The target is a stretch of the retrovirus-related Pol polyprotein from transposon TNT 1-94, from Triticinae, and may represent a single domain.

Target sequence: MALRSKLDDIKKLDSSAITYFNKIKVLADTLTSIGRPLSDEEFASYVIKGLDAEYDNLAEAVHNAKPPLPPHELFSRLLFTEQRIEA

The site takes in the target's opening residues, a helical face from N22 to I34, the loop from G35 to S39, and H72 and F75 on a later helix. The binder is an antibody Fv whose heavy chain (HC) and light chain (LC) are each numbered sequentially, not by an antibody scheme. Residues without a chain label belong to the target.

Starting design: VH: QVQLVQSGAEVKKPGASVKVSCRASGYTHTKPVNSWVRQAPGQGLEWMGWILDFLDDSDYSQKLQGRVTMTTDTSTNTVYMELRTLQSDDTAVYYCARKEIPIGTNYNDDQKEVWGQGTTVTVSS VL: DVVMTQSPLSLPVTLGQPASISCRSSQSLLYYNHSGFLNWFQQGPGQSPRRLIYKVSDRDSGVPDRFSGSGSGTDFTLKISRVEAEDVGVYYCMQISQGQYTFGGGTKVEIK

Predicted complex (target, then binder):
């Protein structure tokens, strides 16, 4: 319960994609270790939920992915999108 | 090379409480999951609960819910298990166990789980 | 509560021969696309337990490769390809699905 509440509260804001993703990944890995893992879809939802409107195109692509993106592919896309936004 | 050292044996009367400690040595600052398991004489293993060291968040077996409390003291790297309203069938060896969660890596990486030496608690009238 | 049933309860084996231990859960341990919520433990005589296998088939650090785990859903197996004297003890499976963990009753492995 507390871990999922912490996941809901994490926002990227001014942090790097690397720092942001790792904050979420640590909590997701903790959930897995106690036998309550996130699905790839749930994990992606937490990652997208903490992003602002500049990431809406990424959010749409993630929601439409079949099968859901595994975490490493999601990270790659987040990192790529961050670089485009900053350019 | 984390090692877990538990407090010494205890003899209690029915209705009393016991608080067992489990101190980690060789500890690096990680986000461990600490668990407690007990074993009555001649019996199998029984899971009691887990606690997340850095969140003071815990979950207990349904059988023991309301009688057990697990806490941490991060300044001494110690986890405590308190069992209240003891009965004779609480006589057991109580083990702590610790699982490290690698920070910044995939959960599928190698894991290590270490166990304490056990603490005998005897409940007799 | 998920009940874990192990067989056999006692398993005498000859040194160097294989051993196989079965574990069955009263309900499926699958959760979303995760299937790895079954661990195996070993407890030698007079010793604390140690984890051998996690996630059904992954060996814990320092566990010899003669130990292997397999299974899915409700049926799981621990195999020892060649039993050594140090393998004597009681083996337990444990499910960790959905927050209430339960051990099997144990399988005692002895050398004939």
């Amino acid at each position: 319960m507390a871990l999922r509440s912490k996941l809901d509260d994490i926002k990227k804001l001014d942090s790097s994609a690397i720092t942001y993703f790792n904050k979420i990944k640590v909590l997701a890995d903790t959930l897995t270790s106690i036998g309550r893992p996130l699905s790839d879809e749930e994990f992606a939802s937490y990652v997208i939920k903490g992003l602002d409107a500049e990431y809406d195109n990424l959010a749409e692509a993630v929601h439409n992915a079949k099968p859901p993106l595994p975490p490493h592919e999601l990270f790659s896309r987040l990192l790529f999108t961050e670089q485009r936004i900053e350019a | 090379q984390v090692q877990l050292v538990q407090s010494g044996a205890e003899v209690k009367k029915p209705g009393a409480s016991v608080k067992v400690s489990c101190r980690a040595s060789g500890y690096t600052h990680t986000k461990p999951v600490n668990s407690w398991v007990r074993q009555a004489p001649g019996q199998g293993l029984e899971w009691m609960g887990w606690i997340l060291d850095f969140l003071d968040d815990s979950d207990y077996s349904q059988k023991l819910q309301g009688r057990v409390t697990m806490t941490t003291d991060t300044s001494t790297n110690t986890v405590y298990m308190e069992l209240r309203t003891l009965q004779s069938d609480d006589t057991a060896v109580y083990y702590c166990a610790r699982k490290e969660i690698p920070i910044g890596t995939n959960y599928n990486d190698d894991q290590k789980e270490v166990w304490g030496q056990g603490t005998t608690v005897t409940v007799s009238s | 509560d998920v009940v874990m049933t192990q067989s056999p309860l006692s398993l005498p084996v000859t040194l160097g021969q294989p051993a196989s231990i079965s574990c069955r859960s009263s309900q499926s341990l699958l959760y979303y696309n995760h299937s790895g919520f079954l661990n195996w433990f070993q407890q030698g005589p007079g010793q604390s337990p140690r984890r051998l296998i996690y996630k059904v088939s992954d060996r814990d650090s320092g566990v010899p490769d003669r130990f292997s785990g397999s299974g899915s859903g409700t049926d799981f197996t621990l195999k020892i390809s060649r039993v050594e004297a140090e393998d004597v003890g009681v083996y337990y499976c444990m499910q960790i699905s959905q927050g209430q963990y339960t051990f099997g009753g144990g399988t005692k492995v002895e050398i004939k």

Every structure and every change in binding described here is computed, not measured. The starting design has no reliable modelled pose.

What does HC D57E, in CDR-H2, do? The design ranks higher and becomes the best so far. The complex now has a credible pose, in which the glutamate hydrogen bonds to the backbone of target L3. Glutamate has aspartate's charge with one more methylene, so the extra reach may be what matters.

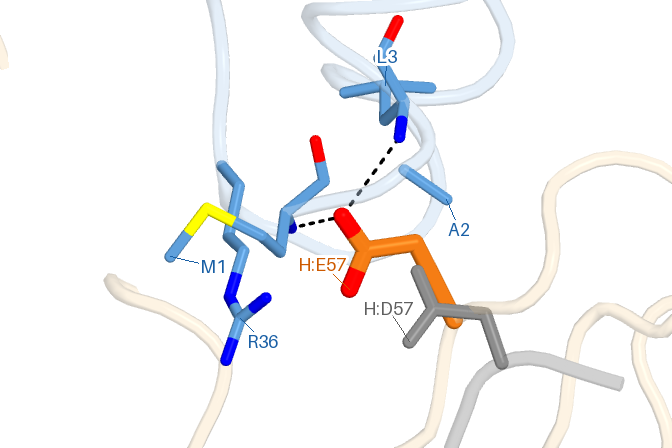
HC D57E near target M1, A2, L3 and R36, with the old side chain gray, the new one orange and target residues blue. The close-ups each come from a single predicted structure, whose polar contacts are dashed; a bond that most other predictions lack is treated as absent in the text.

How does LC N33Y, in CDR-L1, fare? It comes out behind in the prediction and is dropped. The asparagine hydrogen bonds to target D40, whereas with tyrosine the pose becomes uncertain. A short amide may fit beside that carboxylate better than a bulky ring.

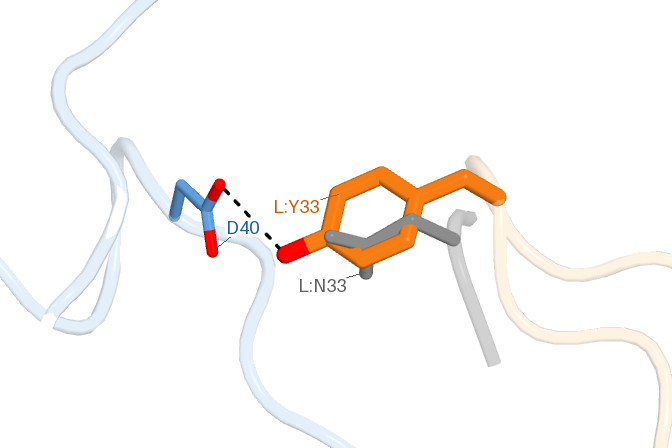
LC N33Y beside target D40.

What happens with HC L52Y and F54W in CDR-H2, HC I101T in CDR-H3 and LC Q98W in CDR-L3? Predicted affinity falls sharply, and none is kept. Beforehand, HC L52 rests on target T30 and I34, HC F54 grazes T30, HC I101 grazes T30 and S33, and LC Q98 bonds backbone to backbone with G35. No dependable pose remains. The larger rings may crowd the site, but no single mutation can be blamed.

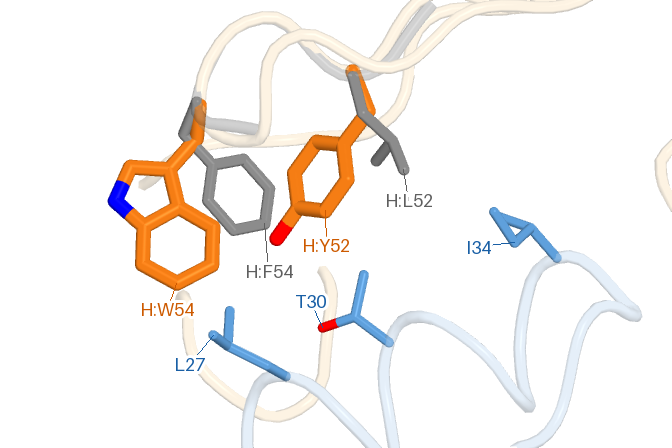
HC L52Y and F54W overlaid on the earlier pose, with target L27, T30 and I34.

And LC I96T, in CDR-L3? The calculation disfavors it, so isoleucine stays. That residue only brushes target S33, I34 and G35, yet the threonine design cannot be placed with confidence. Such light contact hardly explains the result; the hydrophobic side chain may help support the antibody's own loops.

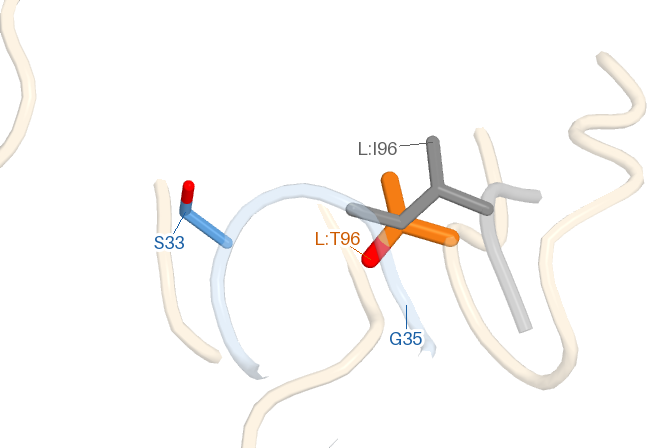
LC I96T near target S33 and G35.

What comes of combining HC L55Y (CDR-H2), HC Y107N (CDR-H3), LC F37Y (CDR-L1) and LC G99R (CDR-L3)? The design ranks worse and is set aside. In the best design so far, HC L55 lies against target L3, K6 and L27, and LC F37 covers G35 and P37. HC Y107 skims D29 and S33, and LC G99 skims I34, G35 and R36. The new pose is unreliable, and the mutations' separate effects are unknown.

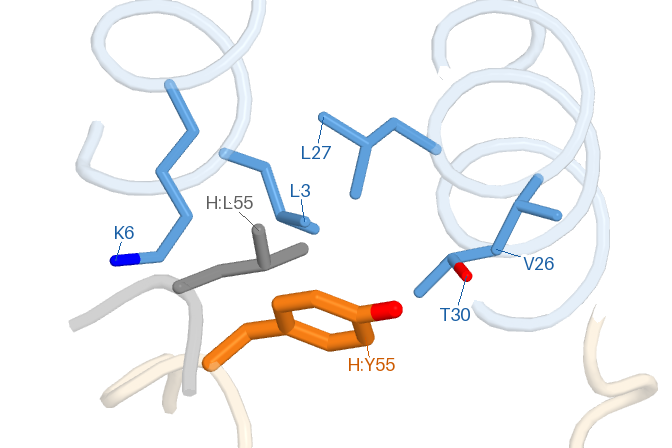
HC L55Y among target L3, K6, V26, L27 and T30.

How do HC W50K, L55I and I101V do alongside LC Y32W, in CDR-L1? They come out far behind in the prediction and are discarded. The original residues reach across the site: HC W50, in CDR-H2, sits on target I34, HC L55 on L3, K6 and L27, and LC Y32 on L38 and S39, while HC I101 lightly meets T30 and S33. The model no longer settles on a pose. A charged lysine against hydrophobic I34 is a plausible culprit, though it is not tested alone.

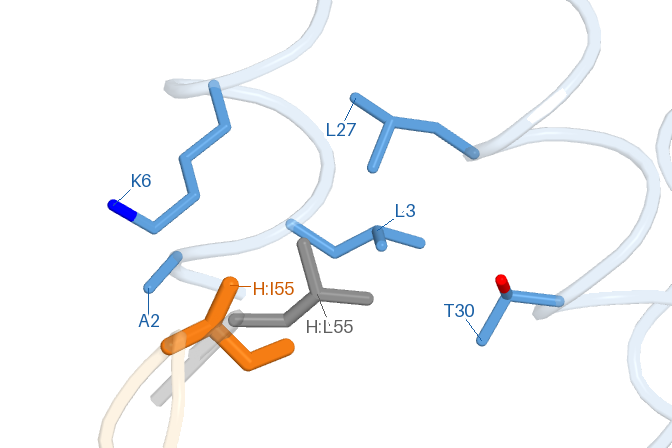
HC L55I overlaid on the earlier pose, with target A2, L3, K6, L27 and T30.

What about HC E57V and D59Y in CDR-H2, with LC I96K and Y101M in CDR-L3? This design ranks far lower, without a trustworthy pose, and is not kept. It removes the carboxylates behind HC E57's hydrogen bond to target L3 and HC D59's salt bridge with R36. It also replaces LC Y101, which presses on I34 and bonds to its backbone, and puts a charge at LC 96, at the edge of S33 to G35. Any of these could contribute.

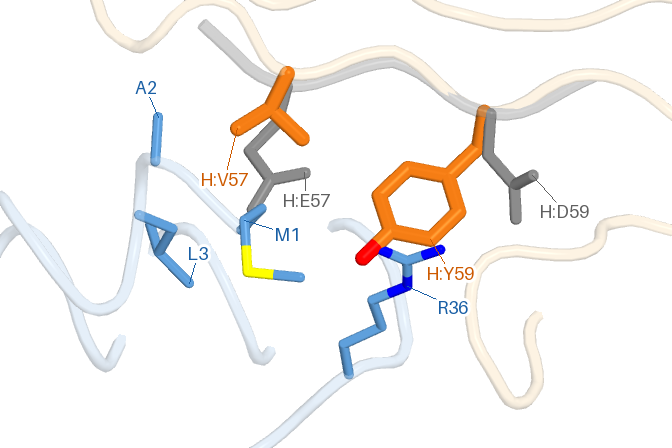
HC E57V and D59Y overlaid on the earlier pose, with target M1, A2, L3 and R36.

Where do HC L52I, the CDR-H3 mutations HC G104F and D110Y, and LC Y101F lead? Predicted affinity rises, and all four carry forward. HC I52 keeps leucine's contacts with target T30 and I34. HC 104 trades a faint contact with V26 for one with N22, and HC 110 has no lasting target contact either way. LC F101, lacking the hydroxyl, loses the hydrogen bond to I34 but still lies against it.

Elsewhere, LC G99 gains a backbone-to-backbone bond with I34, HC F54 settles on T30 and HC I101 on D29, while LC N33 lets go of D40. A closer fit along the helix may explain the gain, but the credit belongs to the group.

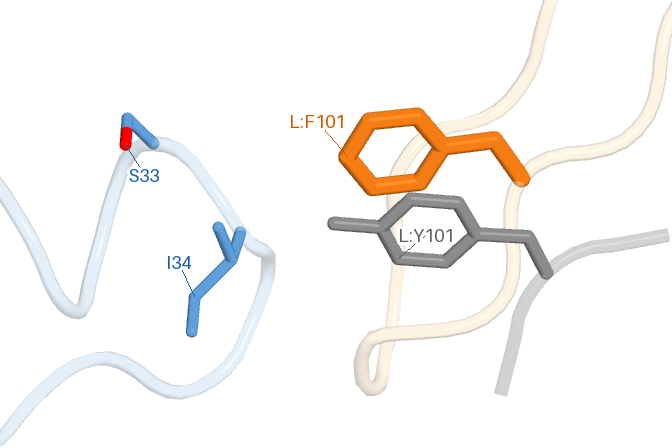
LC Y101F beside target S33 and I34.

What is the effect of LC F37I? The ranking hardly moves, and phenylalanine stays. Isoleucine covers target G35 and P37 just as the ring does, suggesting that hydrophobic bulk matters more here than aromaticity. HC F54 picks up L27, and HC Y107 picks up P71 and H72, while HC K99 in CDR-H3 loses its hydrogen bond to the S33 backbone.

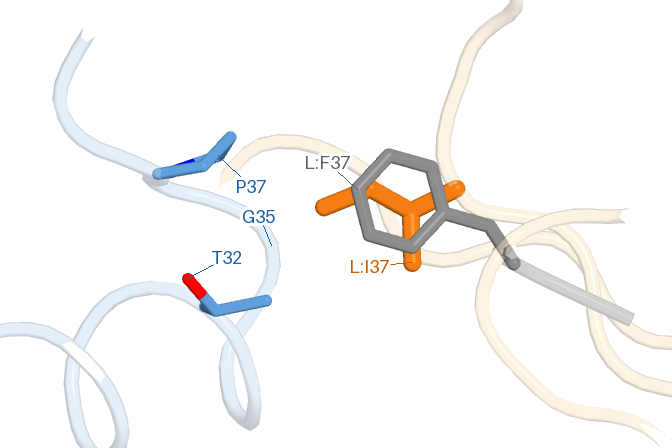
LC F37I with target T32, G35 and P37.

How does HC I52W compare? It ranks lower and is dropped. Tryptophan adds target L27 and L31 to isoleucine's T30 and I34, but the pose shifts. HC W50 and E57 now engage R36, and HC F54 moves from T30 to L27, while HC K99 loses its bond to S33 and HC I101 leaves D29. The large ring seems to gain its contacts by displacing CDR-H3 from the helix.

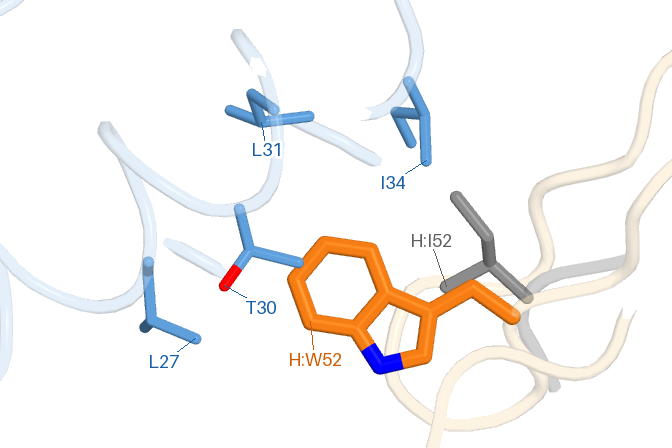
HC I52W with target L27, T30, L31 and I34, the old binder overlaid on the new pose.

What does LC G99V bring? Predicted affinity falls steeply, so glycine remains. Its backbone bond with target I34 gives way to glancing contacts with I34 and R36. LC F37 loses G35, and HC K99 touches S33 without bonding to it, although HC F54 gains L27. Having no side chain, glycine probably allows a close approach or backbone turn that branched valine cannot.

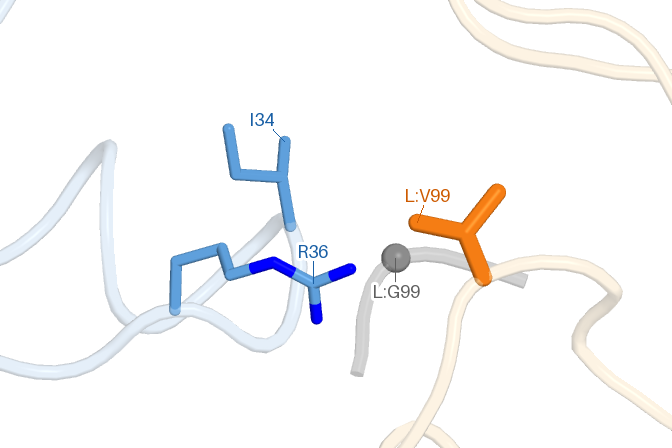
LC G99V near target I34 and R36.

What about LC Y32S? The calculation favors it, making this the best design so far. By this stage the tyrosine only grazes target E42, and serine only grazes S39. The gains appear elsewhere, with HC F54 against L27 and HC T105, in CDR-H3, against F75. Removing an underused ring may let the antibody sit better, though the local contacts do not show why.

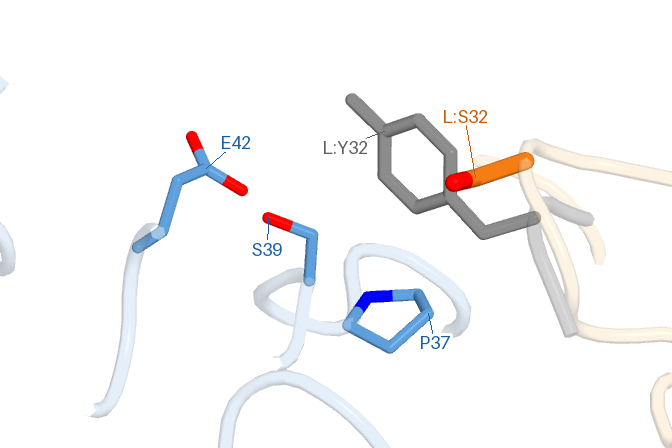
LC Y32S with target P37, S39 and E42.

Next door, how does LC Y31Q fare? The prediction is about level, and tyrosine is retained. The ring lies on target P37, whereas glutamine hydrogen bonds to the backbone of G35. These different ways of holding the loop appear to be worth about the same.

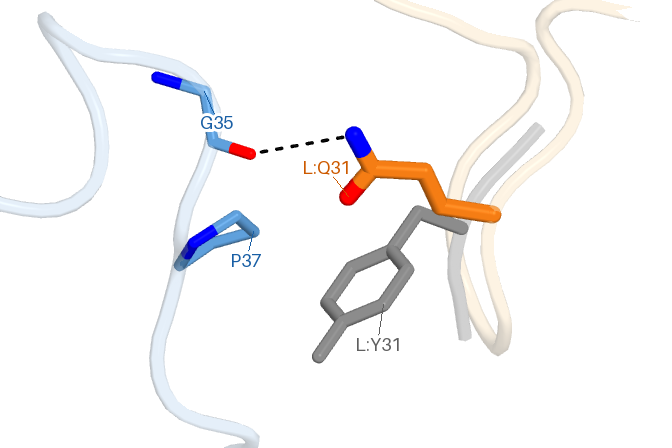
LC Y31Q beside target G35 and P37.

What happens with LC G99M? It ranks worse and is not adopted. Methionine merely brushes target R36, and glycine's backbone bond with I34 disappears. So do the bonds from LC Q98 to G35 and from HC T105 to N22. Since a flexible, unbranched side chain also ranks below glycine, the likely problem is having a side chain here at all.

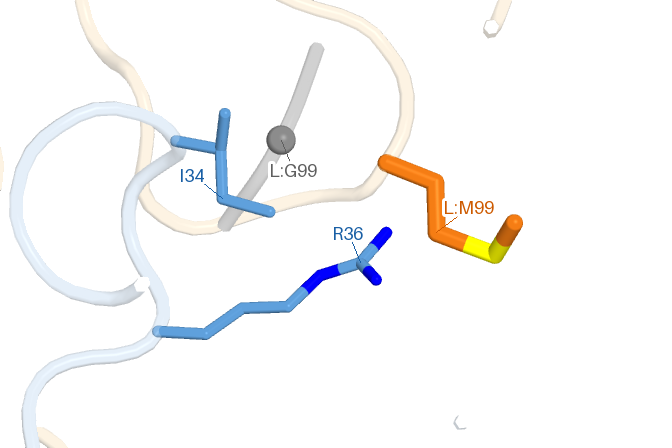
LC G99M near target I34 and R36.

And HC Y107I? Predicted affinity is essentially unchanged, and tyrosine stays. Neither residue holds a steady contact with the target in this comparison, which fits the indifference. HC F54 slips off L27 at no evident cost.

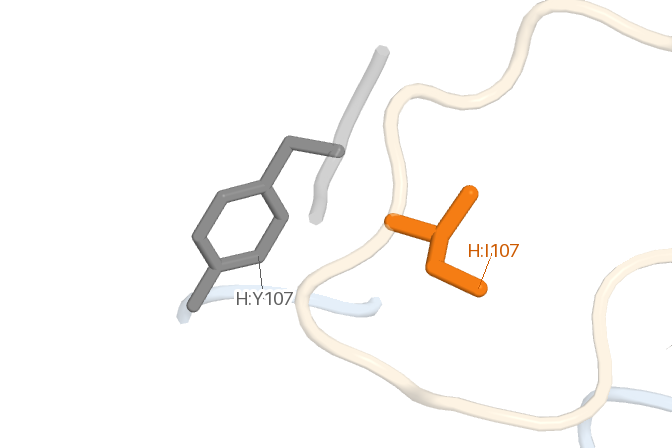
HC Y107I, with the old binder overlaid on the new pose and no target residue near enough to draw.

What follows from LC H34G, in CDR-L1? It ranks about the same, so histidine is kept. The histidine's contact with target P37 vanishes, as does that of HC F54 with L27, while LC I96 comes to rest on G35. Either the new contact compensates, or the histidine adds little.

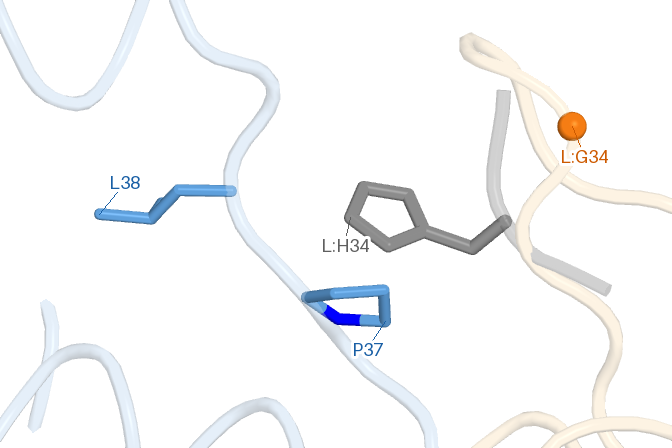
LC H34G with target P37 and L38.

How does HC L55Y do on its own? It comes out ahead in the prediction and is kept. Leucine here reaches target L3 and K6; tyrosine extends to L27 and T30 as well, hydrogen bonds to the L27 backbone, and bonds to K6 through its own backbone. HC E57 now lies against L3 and K6, and HC Q111, in CDR-H3, bonds to the D29 backbone. HC F54 gives up L27 and T30, and HC D59 loses its salt bridge with R36.

A ring with a polar tip seems to suit this partly greasy, partly polar patch. The same mutation appeared earlier in a group that ranked lower, but with other partners and on another background: a group's result is no verdict on each member.

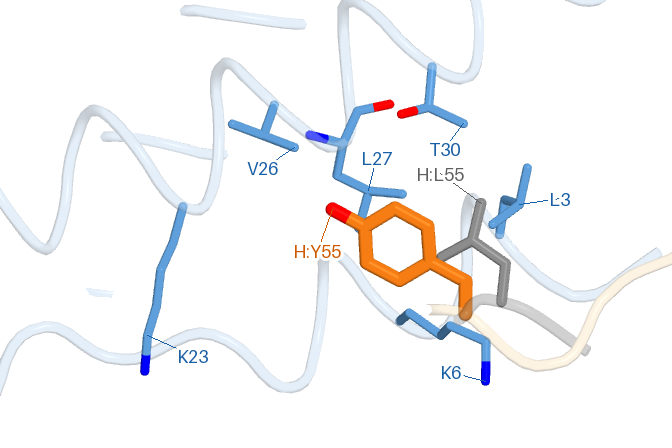
HC L55Y among target L3, K6, K23, V26, L27 and T30.

The best design overall carries HC L52I, L55Y, D57E, G104F and D110Y, with LC Y32S and Y101F. It ranks far above the start, and its predicted interface is confident.

Final design: VH: QVQLVQSGAEVKKPGASVKVSCRASGYTHTKPVNSWVRQAPGQGLEWMGWIIDFYDESDYSQKLQGRVTMTTDTSTNTVYMELRTLQSDDTAVYYCARKEIPIFTNYNDYQKEVWGQGTTVTVSS VL: DVVMTQSPLSLPVTLGQPASISCRSSQSLLYSNHSGFLNWFQQGPGQSPRRLIYKVSDRDSGVPDRFSGSGSGTDFTLKISRVEAEDVGVYYCMQISQGQFTFGGGTKVEIK

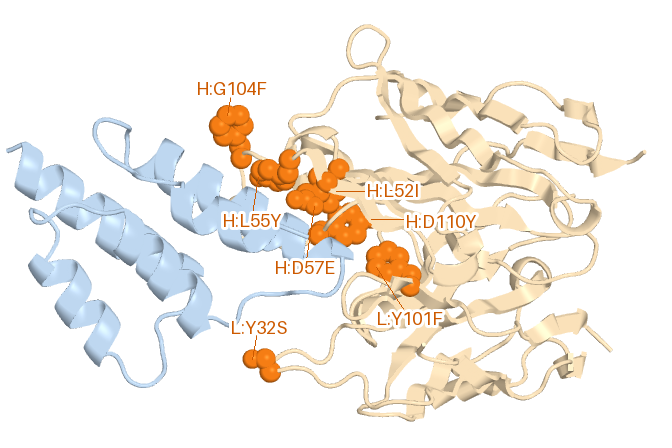
The whole final complex, with the target pale blue, the binder pale orange and side chains that differ from the start as orange spheres.

What, then, does this target want from a binder? The predictions favor hydrophobic cover for the end of its helix, with HC W50 and LC F101 on I34 and a moderately sized aliphatic residue at HC 52 on T30. They favor tyrosine at HC 55, spanning L3, K6, L27 and T30, and glutamate over aspartate at HC 57. CDR-H3 lines the helix, with HC I101 and I103 on V26 and HC K99 and Q111 bonding to the backbone of S33 and D29. HC Y107 ends up against H72 and F75, though isoleucine did as well earlier.

Where the helix turns into the loop, the predictions favor backbone pairing: LC G99 with I34, and LC Q98 with G35, its neighbor R36 also taking hydrogen bonds from that glutamine. LC Y31, H34 and F37 surround P37, and each tolerates the single substitution tried, while LC 32 does better with serine than tyrosine. The calculation disfavors replacing glycine at LC 99, and it also disfavors tryptophan at HC 52, tyrosine at LC 33 and threonine at LC 96. Extra bulk appears to help only where it leaves the backbone hydrogen bonds in place.